Designing a minibinder for a Flavobacterium dihydrofolate reductase family protein

Target sequence: MRKLKLQMNITIDGFVGGENGELDWMLQETDTKHIEYLNSITENTDMILLGRNMAQISIPHWQKASENTSENSETDFAKFFTETLKVVFSKTLKNIEGKNTVLENGNLKHAVEQLKTQSGLDIMVYGGAQFVSSLISENLIDELNLFVHPVSLGKGLPIFKSESKYKLAKAAFYSNGIVLHKYVKS

Starting binder: EELSLRERAVSFLRKFFSSSSSSKLSRAFAAIASDGDNDDDDDAIALLKEFQSKKGAASPFSFLFAIFF

Predicted complex (target, then binder):
């Protein structure tokens, strides 16, 4: 079965953003090994899941960025995102535009389980908080790639809202102070 | 000399969130980050789509970069 993988930046106290979506707490410094790990995840991916608001903004943004001929990590990601099948989950949208984009308006758990039974590579999700929280609550995420920043917010947008148990598959720290926590279902 | 994409994105977000937490654009970023399945956010989403089409608009890129990287 195909794996659904999460990639998100998170604080040490479990928030993926401030209460109003603030992301200014993130570290500025880059690390080559961190970027290489992100690339390794995308190499085995042929499908992306998106929530309602994330899809409407990210799809046209990355499609425009993919038209840039400069070769860098941002342009490479934009090409990957644009060319990869995107499944947008919403019961309130009537339609969604974009290259390689389809709308899913059915039951979340059933639809995701059906996608996992199809042949192919793995499936990625990047946010946002409520969509990811719904996937976690339905026990649908097979692999968590959490990039833990050395910051505590005290309050913010959570993605974990109930007790869940995982197995550590990999841990790594980077020169910028970010720590990778890779968890899989136990 | 030149700042990396990450450095520019985070620098913008730090300045933006320190000075404009109640703006229409700030509420639009909140709508993306929370990503609820309802149409209450449609006016904020429409604003961001309009902003994306403008020349030299860095703020949607900075926010999306922070989400995906």
């Amino acid at each position: 079965m195909r794996k659904l993988k999460l990639q998100m930046n998170i604080t040490i106290d479990g928030f993926v953003g401030g209460e109003n979506g603030e992301l200014d707490w993130m570290l500025q410094e880059t690390d080559t090994k961190h970027i290489e790990y992100l690339n390794s995840i995308t190499e085995n991916t042929d499908m992306i899941l998106l929530g309602r608001n994330m899809a409407q903004i990210s799809i046209p943004h990355w499609q425009k960025a993919s038209e840039n001929t400069s070769e860098n990590s941002e342009t490479d990601f934009a090409k990957f995102f644009t060319e990869t099948l995107k499944v947008v989950f919403s019961k309130t949208l009537k339609n969604i535009e974009g290259k390689n984009t389809v709308l899913e308006n059915g039951n979340l758990k059933h639809a995701v389980e059906q996608l996992k039974t199809q042949s192919g590579l793995d499936i990625m999700v990047y946010g946002g908080a409520q969509f990811v929280s719904s996937l976690i609550s339905e026990n649908l995420i097979d692999e968590l790639n959490l990039f833990v920043h050395p910051v505590s917010l005290g309050k913010g947008l959570p993605i974990f809202k109930s007790e869940s148990k995982y197995k550590l598959a990999k841990a790594a720290f980077y020169s910028n102070g970010i720590v990778l926590h890779k968890y899989v279902k136990s | 000399e030149e700042l990396s994409l990450r450095e520019r994105a985070v620098s913008f977000l730090r300045k933006f969130f320190s000075s404009s937490s109640s703006s229409k654009l700030s509420r639009a970023f909140a709508a993306i980050a929370s990503d609820g399945d309802n149409d209450d956010d449609d006016d904020a989403i429409a604003l961001l789509k309009e902003f994306q089409s403008k020349k030299g608009a860095a703020s949607p890129f900075s926010f999306l970069f922070a989400i995906f990287f």

All structures here are computed, and every effect on binding is a prediction scored from those structures rather than a measurement.

1. Q: In the binder's first helix, V10 rests against target M26 and Q28; in its second, the A31 backbone hydrogen-bonds to target N53. What does V10->E + A31->E do? A: The pair is predicted to be very harmful, and the starting design remains the current lead. No reliable binding arrangement emerges. Larger, charged side chains may fit poorly at these sites, though either change could be responsible.

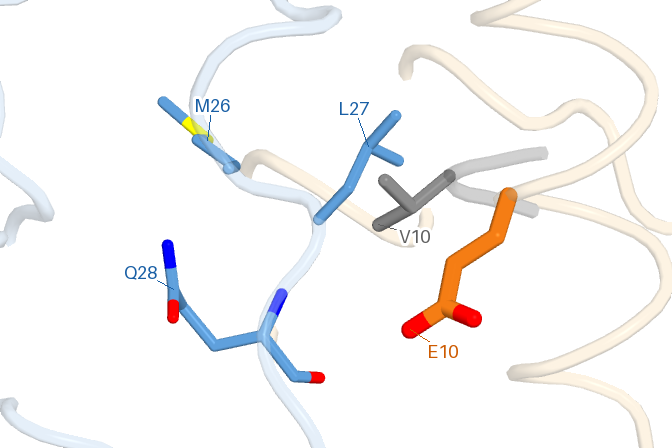
V10->E near target M26, L27 and Q28, with the old side chain gray, the new one orange and target residues blue. In every panel, a dashed line is a polar contact in that particular model; the text counts only contacts that most of the models share.

2. Q: Binder I32, in helix 2, touches target M54 and I57, while L64, in helix 4, meets target I57, S58 and H61. How does I32->W + L64->Q fare? A: It is far inferior by the score and cannot be placed confidently on the target. Tryptophan may crowd this largely nonpolar patch, or glutamine may be too polar for it.

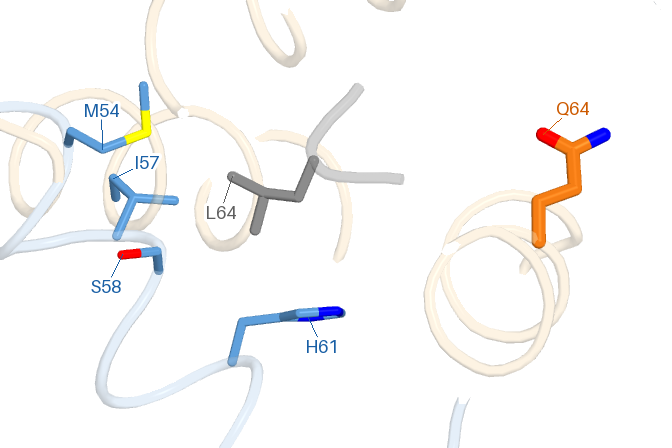
L64->Q, laid onto the earlier design's pose, with target M54, I57, S58 and H61.

3. Q: Binder loop residue D35 hydrogen-bonds to the backbones of target R52, N53, M54 and G128, and L48 in helix 3 touches target I57. What follows from D35->G + L48->I? A: The changes are predicted to be harmful, leaving the binding position uncertain. Glycine has no carboxylate to accept hydrogen bonds from backbone amides, which seems a likelier cause than the modest reshaping at position 48.

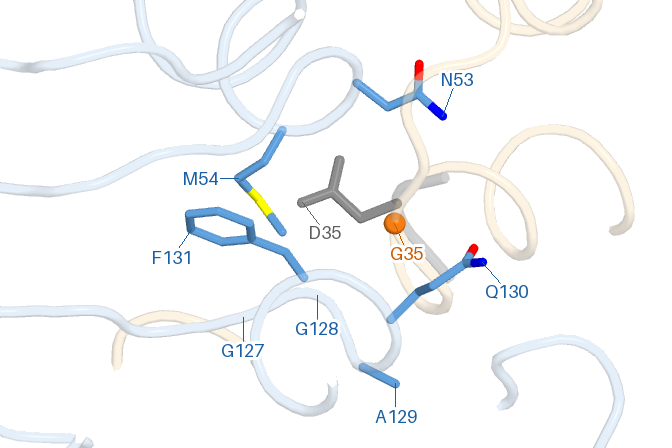
D35->G with target N53, M54 and G127 through F131.

4. Q: Binder S34, in helix 2, forms a backbone hydrogen bond with target Q130. In helix 4, A66 bonds through its backbone to target N9 and touches L23 and M26. What about S34->D + A66->I? A: This design is inferior by the score. Binder D34 adds a hydrogen bond to Q130, but I66 loses contact with L23, and binder R14 gives up bonds to target D24 and Q28. The bulkier isoleucine may shift the neighboring helix.

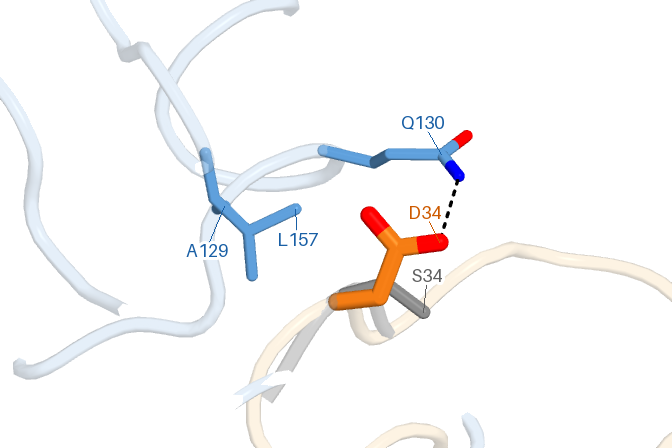
S34->D with target A129, Q130 and L157.

5. Q: Binder A33, in helix 2, touches target G21 and pairs backbones with A129, while S34 does the same with target Q130. How does A33->L + S34->F compare? A: The pair is predicted to be helpful and becomes the current lead. Both backbone bonds survive, L33 also reaches target L23 and L157, and F34 lies against Q130. Extra nonpolar contact probably explains the gain, although the two shares cannot be separated.

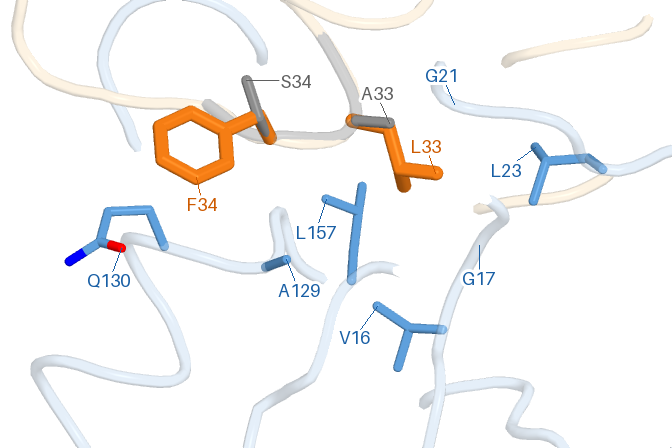
A33->L + S34->F with target V16, G17, G21, L23, A129, Q130 and L157.

6. Q: Binder loop residue D37 forms a salt bridge with target R52 and hydrogen bonds with S90, T92 and the K91 backbone. F63, in helix 4, touches target L23. What comes of D37->G + F63->H? A: The prediction is severe harm, with no dependable model of the complex. Glycine removes an acid well matched to its positive and polar partners, and histidine may suit L23 less than phenylalanine does.

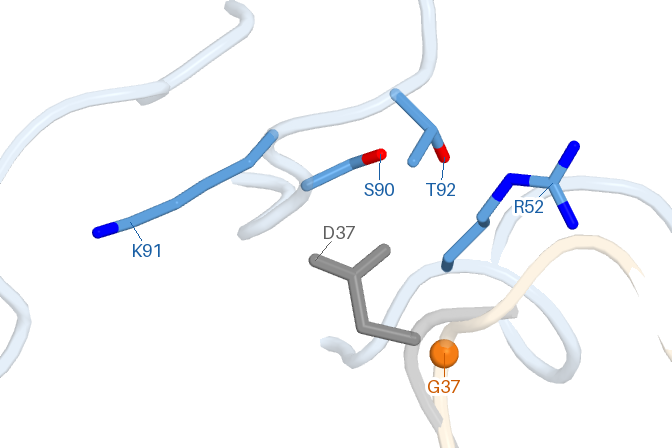
D37->G with target R52, S90, K91 and T92.

7. Q: In binder helix 1, E7 touches target Q28 and bonds to it through its backbone, and F17 covers target G21, E22 and D24. What is the effect of E7->Q + F17->L? A: By the score, the result is inferior. Of those F17 partners, L17 retains only E22, and binder Q7 loses the backbone bond. A broad ring may hold this helix against the target loop better than leucine can.

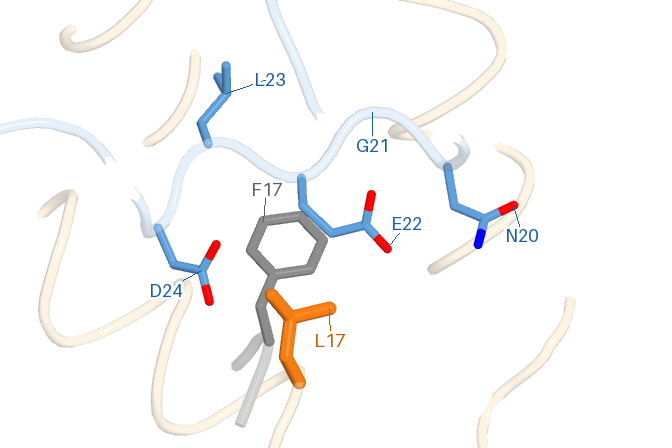
F17->L with target N20, G21, E22, L23 and D24.

8. Q: Binder F17 still covers target G21, E22 and D24, and F34 sits against target Q130. Where does F17->E + F34->G lead? A: These changes are predicted to be harmful. Binder E17 brings a negative charge close to target D24, where repulsion is likely. G34 keeps its backbone bond but has no side chain to lay against Q130.

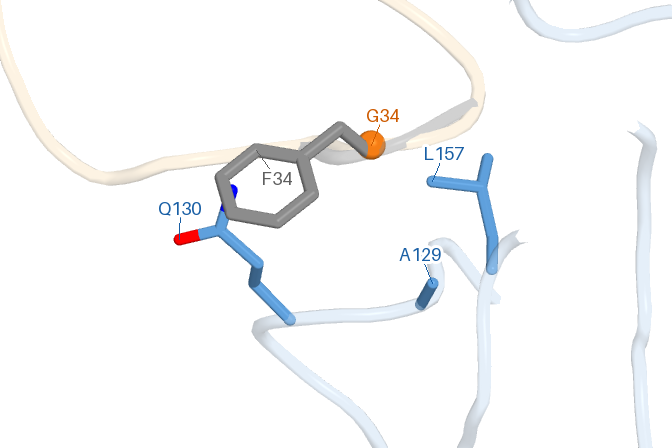
F34->G with target A129, Q130 and L157.

9. Q: Binder F34 contacts target Q130, and D41, in helix 3, hydrogen-bonds to target N53. How does F34->T + D41->S turn out? A: The pair is predicted to be harmless but brings no clear gain, so the current lead stays. T34 preserves both the backbone bond and the contact with Q130, while S41 makes no lasting target contact. Neither the ring nor the acid appears essential, unless the changes offset each other.

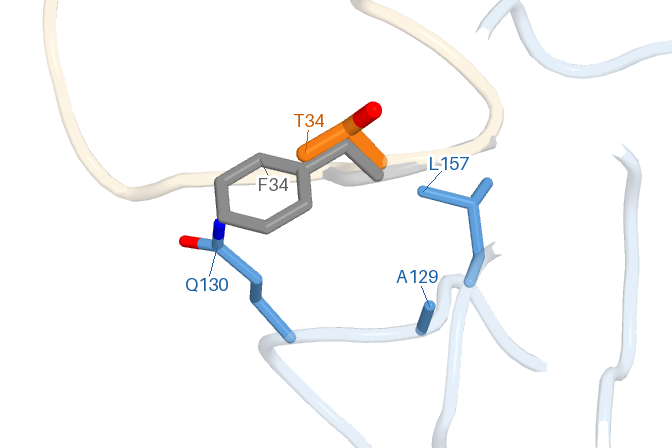
F34->T with target A129, Q130 and L157.

10. Q: In binder helix 2, A30 touches target N20, and I32 meets target M54 and I57. What happens with A30->R + I32->L? A: The design is superior by the score and takes over as the current lead. R30 hydrogen-bonds to the backbone of target E19 and lies along N20 and G21, while L32 keeps both nonpolar partners. Arginine's reach is a plausible reason, but leucine may also fit better.

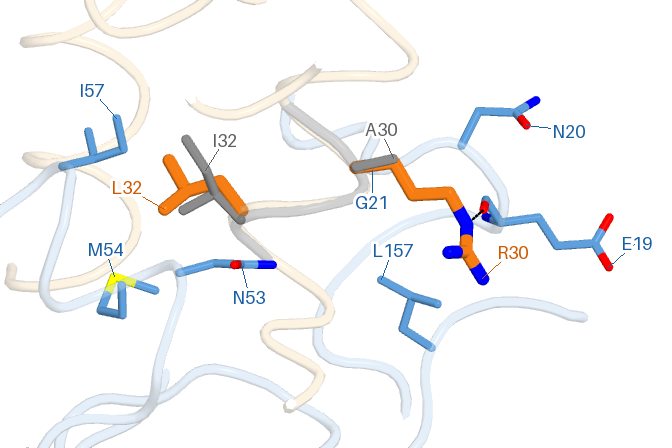
A30->R + I32->L with target E19, N20, G21, N53, M54, I57 and L157.

11. Q: Binder L33 contacts target G21, L23 and L157, and I67, in helix 4, rests on target M54. What does L33->A + I67->E bring? A: It is predicted to be harmful. A33 no longer reaches either leucine, and E67 leaves M54 and only grazes target N9. Shortening one side chain and charging the other probably both sacrifice useful nonpolar contact.

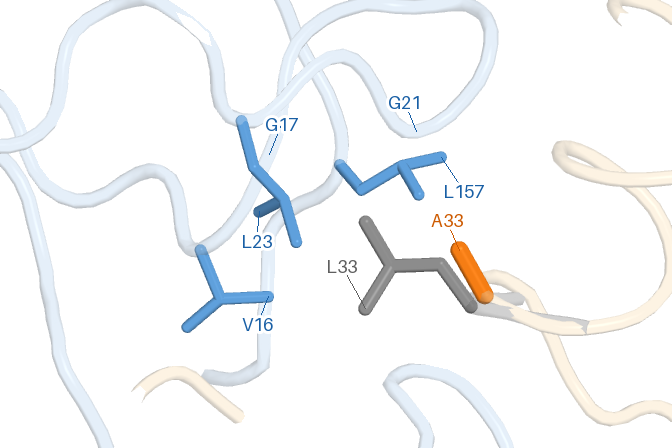
L33->A with target V16, G17, G21, L23 and L157.

12. Q: Binder Q52, in helix 3, touches target H61, and the terminal F69 sits against target W62 and F77. How does Q52->N + F69->Q perform? A: This design is inferior to the current lead by the score. The shorter N52 only brushes target I57 and H61, and Q69 keeps F77 but loses W62. An amide is probably a poor substitute for a ring among these aromatic residues.

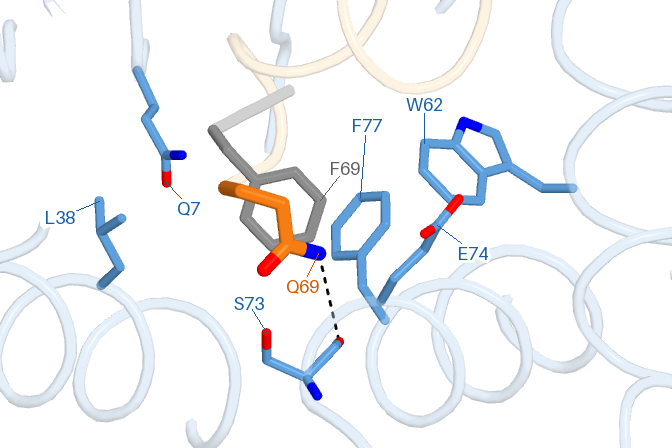
F69->Q with target Q7, L38, W62, S73, E74 and F77.

13. Q: Binder L33 meets target G21, L23 and L157, while I45, in helix 3, lies against target N53, Q56 and I57. What results from L33->V + I45->H? A: The pair is predicted to be harmful. Yet V33 keeps the same partners, and H45 adds hydrogen bonds to N53 and Q56. Some contacts elsewhere disappear, including the salt bridge from binder D37 to target R52, but the contacts give no clear explanation.

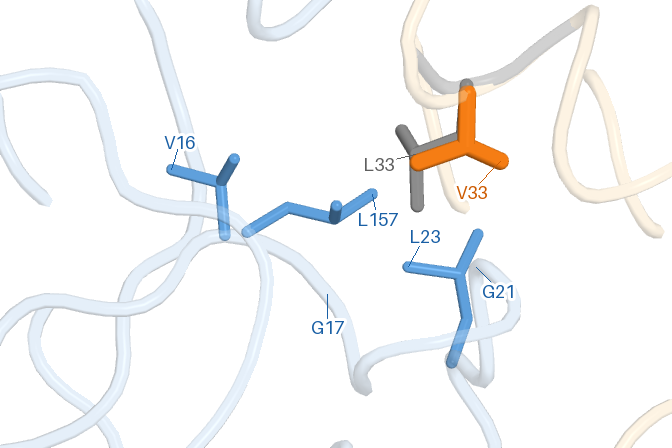
L33->V with target V16, G17, G21, L23 and L157.

14. Q: In binder helix 4, F61 touches the target's H61 and E74, and F63 touches target L23. What does F61->H + F63->Y do? A: Superior by the score, this design becomes the current lead. The binder's new H61 hydrogen-bonds to target E74, and Y63 bonds to the target G21 backbone. Both rings keep their earlier contacts, so the gain likely comes from adding polar groups where partners are within reach.

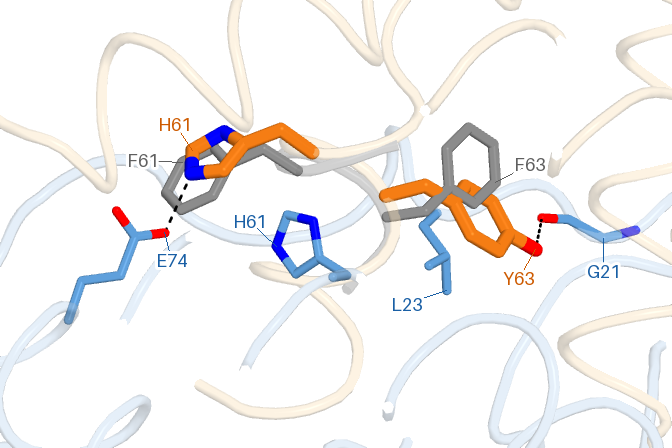
F61->H + F63->Y with target G21, L23, H61 and E74.

15. Q: Binder R14, in helix 1, hydrogen-bonds to target Q28 and the backbones of D24 and M26. R27, in helix 2, has no stable target contact. How does R14->K + R27->K fare? A: The changes are predicted to be harmless, and the current lead is kept. Of those hydrogen bonds, K14 retains only the one to D24, though it still touches Q28; K27 makes no lasting contact. Lysine's similar reach and charge may be enough.

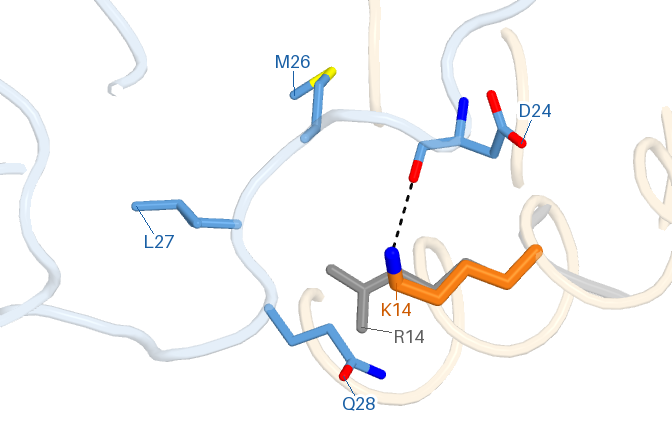
R14->K with target D24, M26, L27 and Q28.

The best overall is design 14, far superior to the start by the score and with a confidently predicted interface. It carries A30->R + I32->L + A33->L + S34->F + F61->H + F63->Y.

Final binder: EELSLRERAVSFLRKFFSSSSSSKLSRAFRALLFDGDNDDDDDAIALLKEFQSKKGAASPHSYLFAIFF

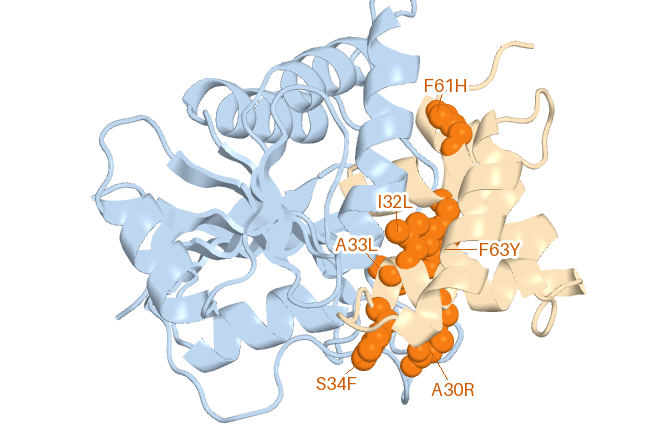
The final complex, with the target pale blue, the binder pale orange and side chains that differ from the start as orange spheres.

What does this target want? Since every design pairs two changes, preferences at single positions are inferences. The predictions favor acids at binder positions 35 and 37, one facing the target backbone at R52 to M54 and the other among target R52, S90 and T92. They favor medium nonpolar side chains at binder 32, 64 and 67, against target M54 and I57, and leucine at 33, reaching target L23 and L157.

Aromatic rings are favored at binder 17, over the target loop from G21 to D24, and at 69, beside target W62 and F77. Binder F68 also sits among the target's aromatic residues, but was never varied. Hydrogen-bond donors that preserve existing contact are favored at binder 30 (arginine), 61 (histidine) and 63 (tyrosine). Binder position 34 appears to accept phenylalanine or threonine, and 14 arginine or lysine.

The predictions argue against glycine in place of the two loop acids, added negative charge at binder 10, 17, 31 or 67, and much greater bulk at 32 or 66. They also caution against trading nonpolar contact for polar side chains, even when a new hydrogen bond appears.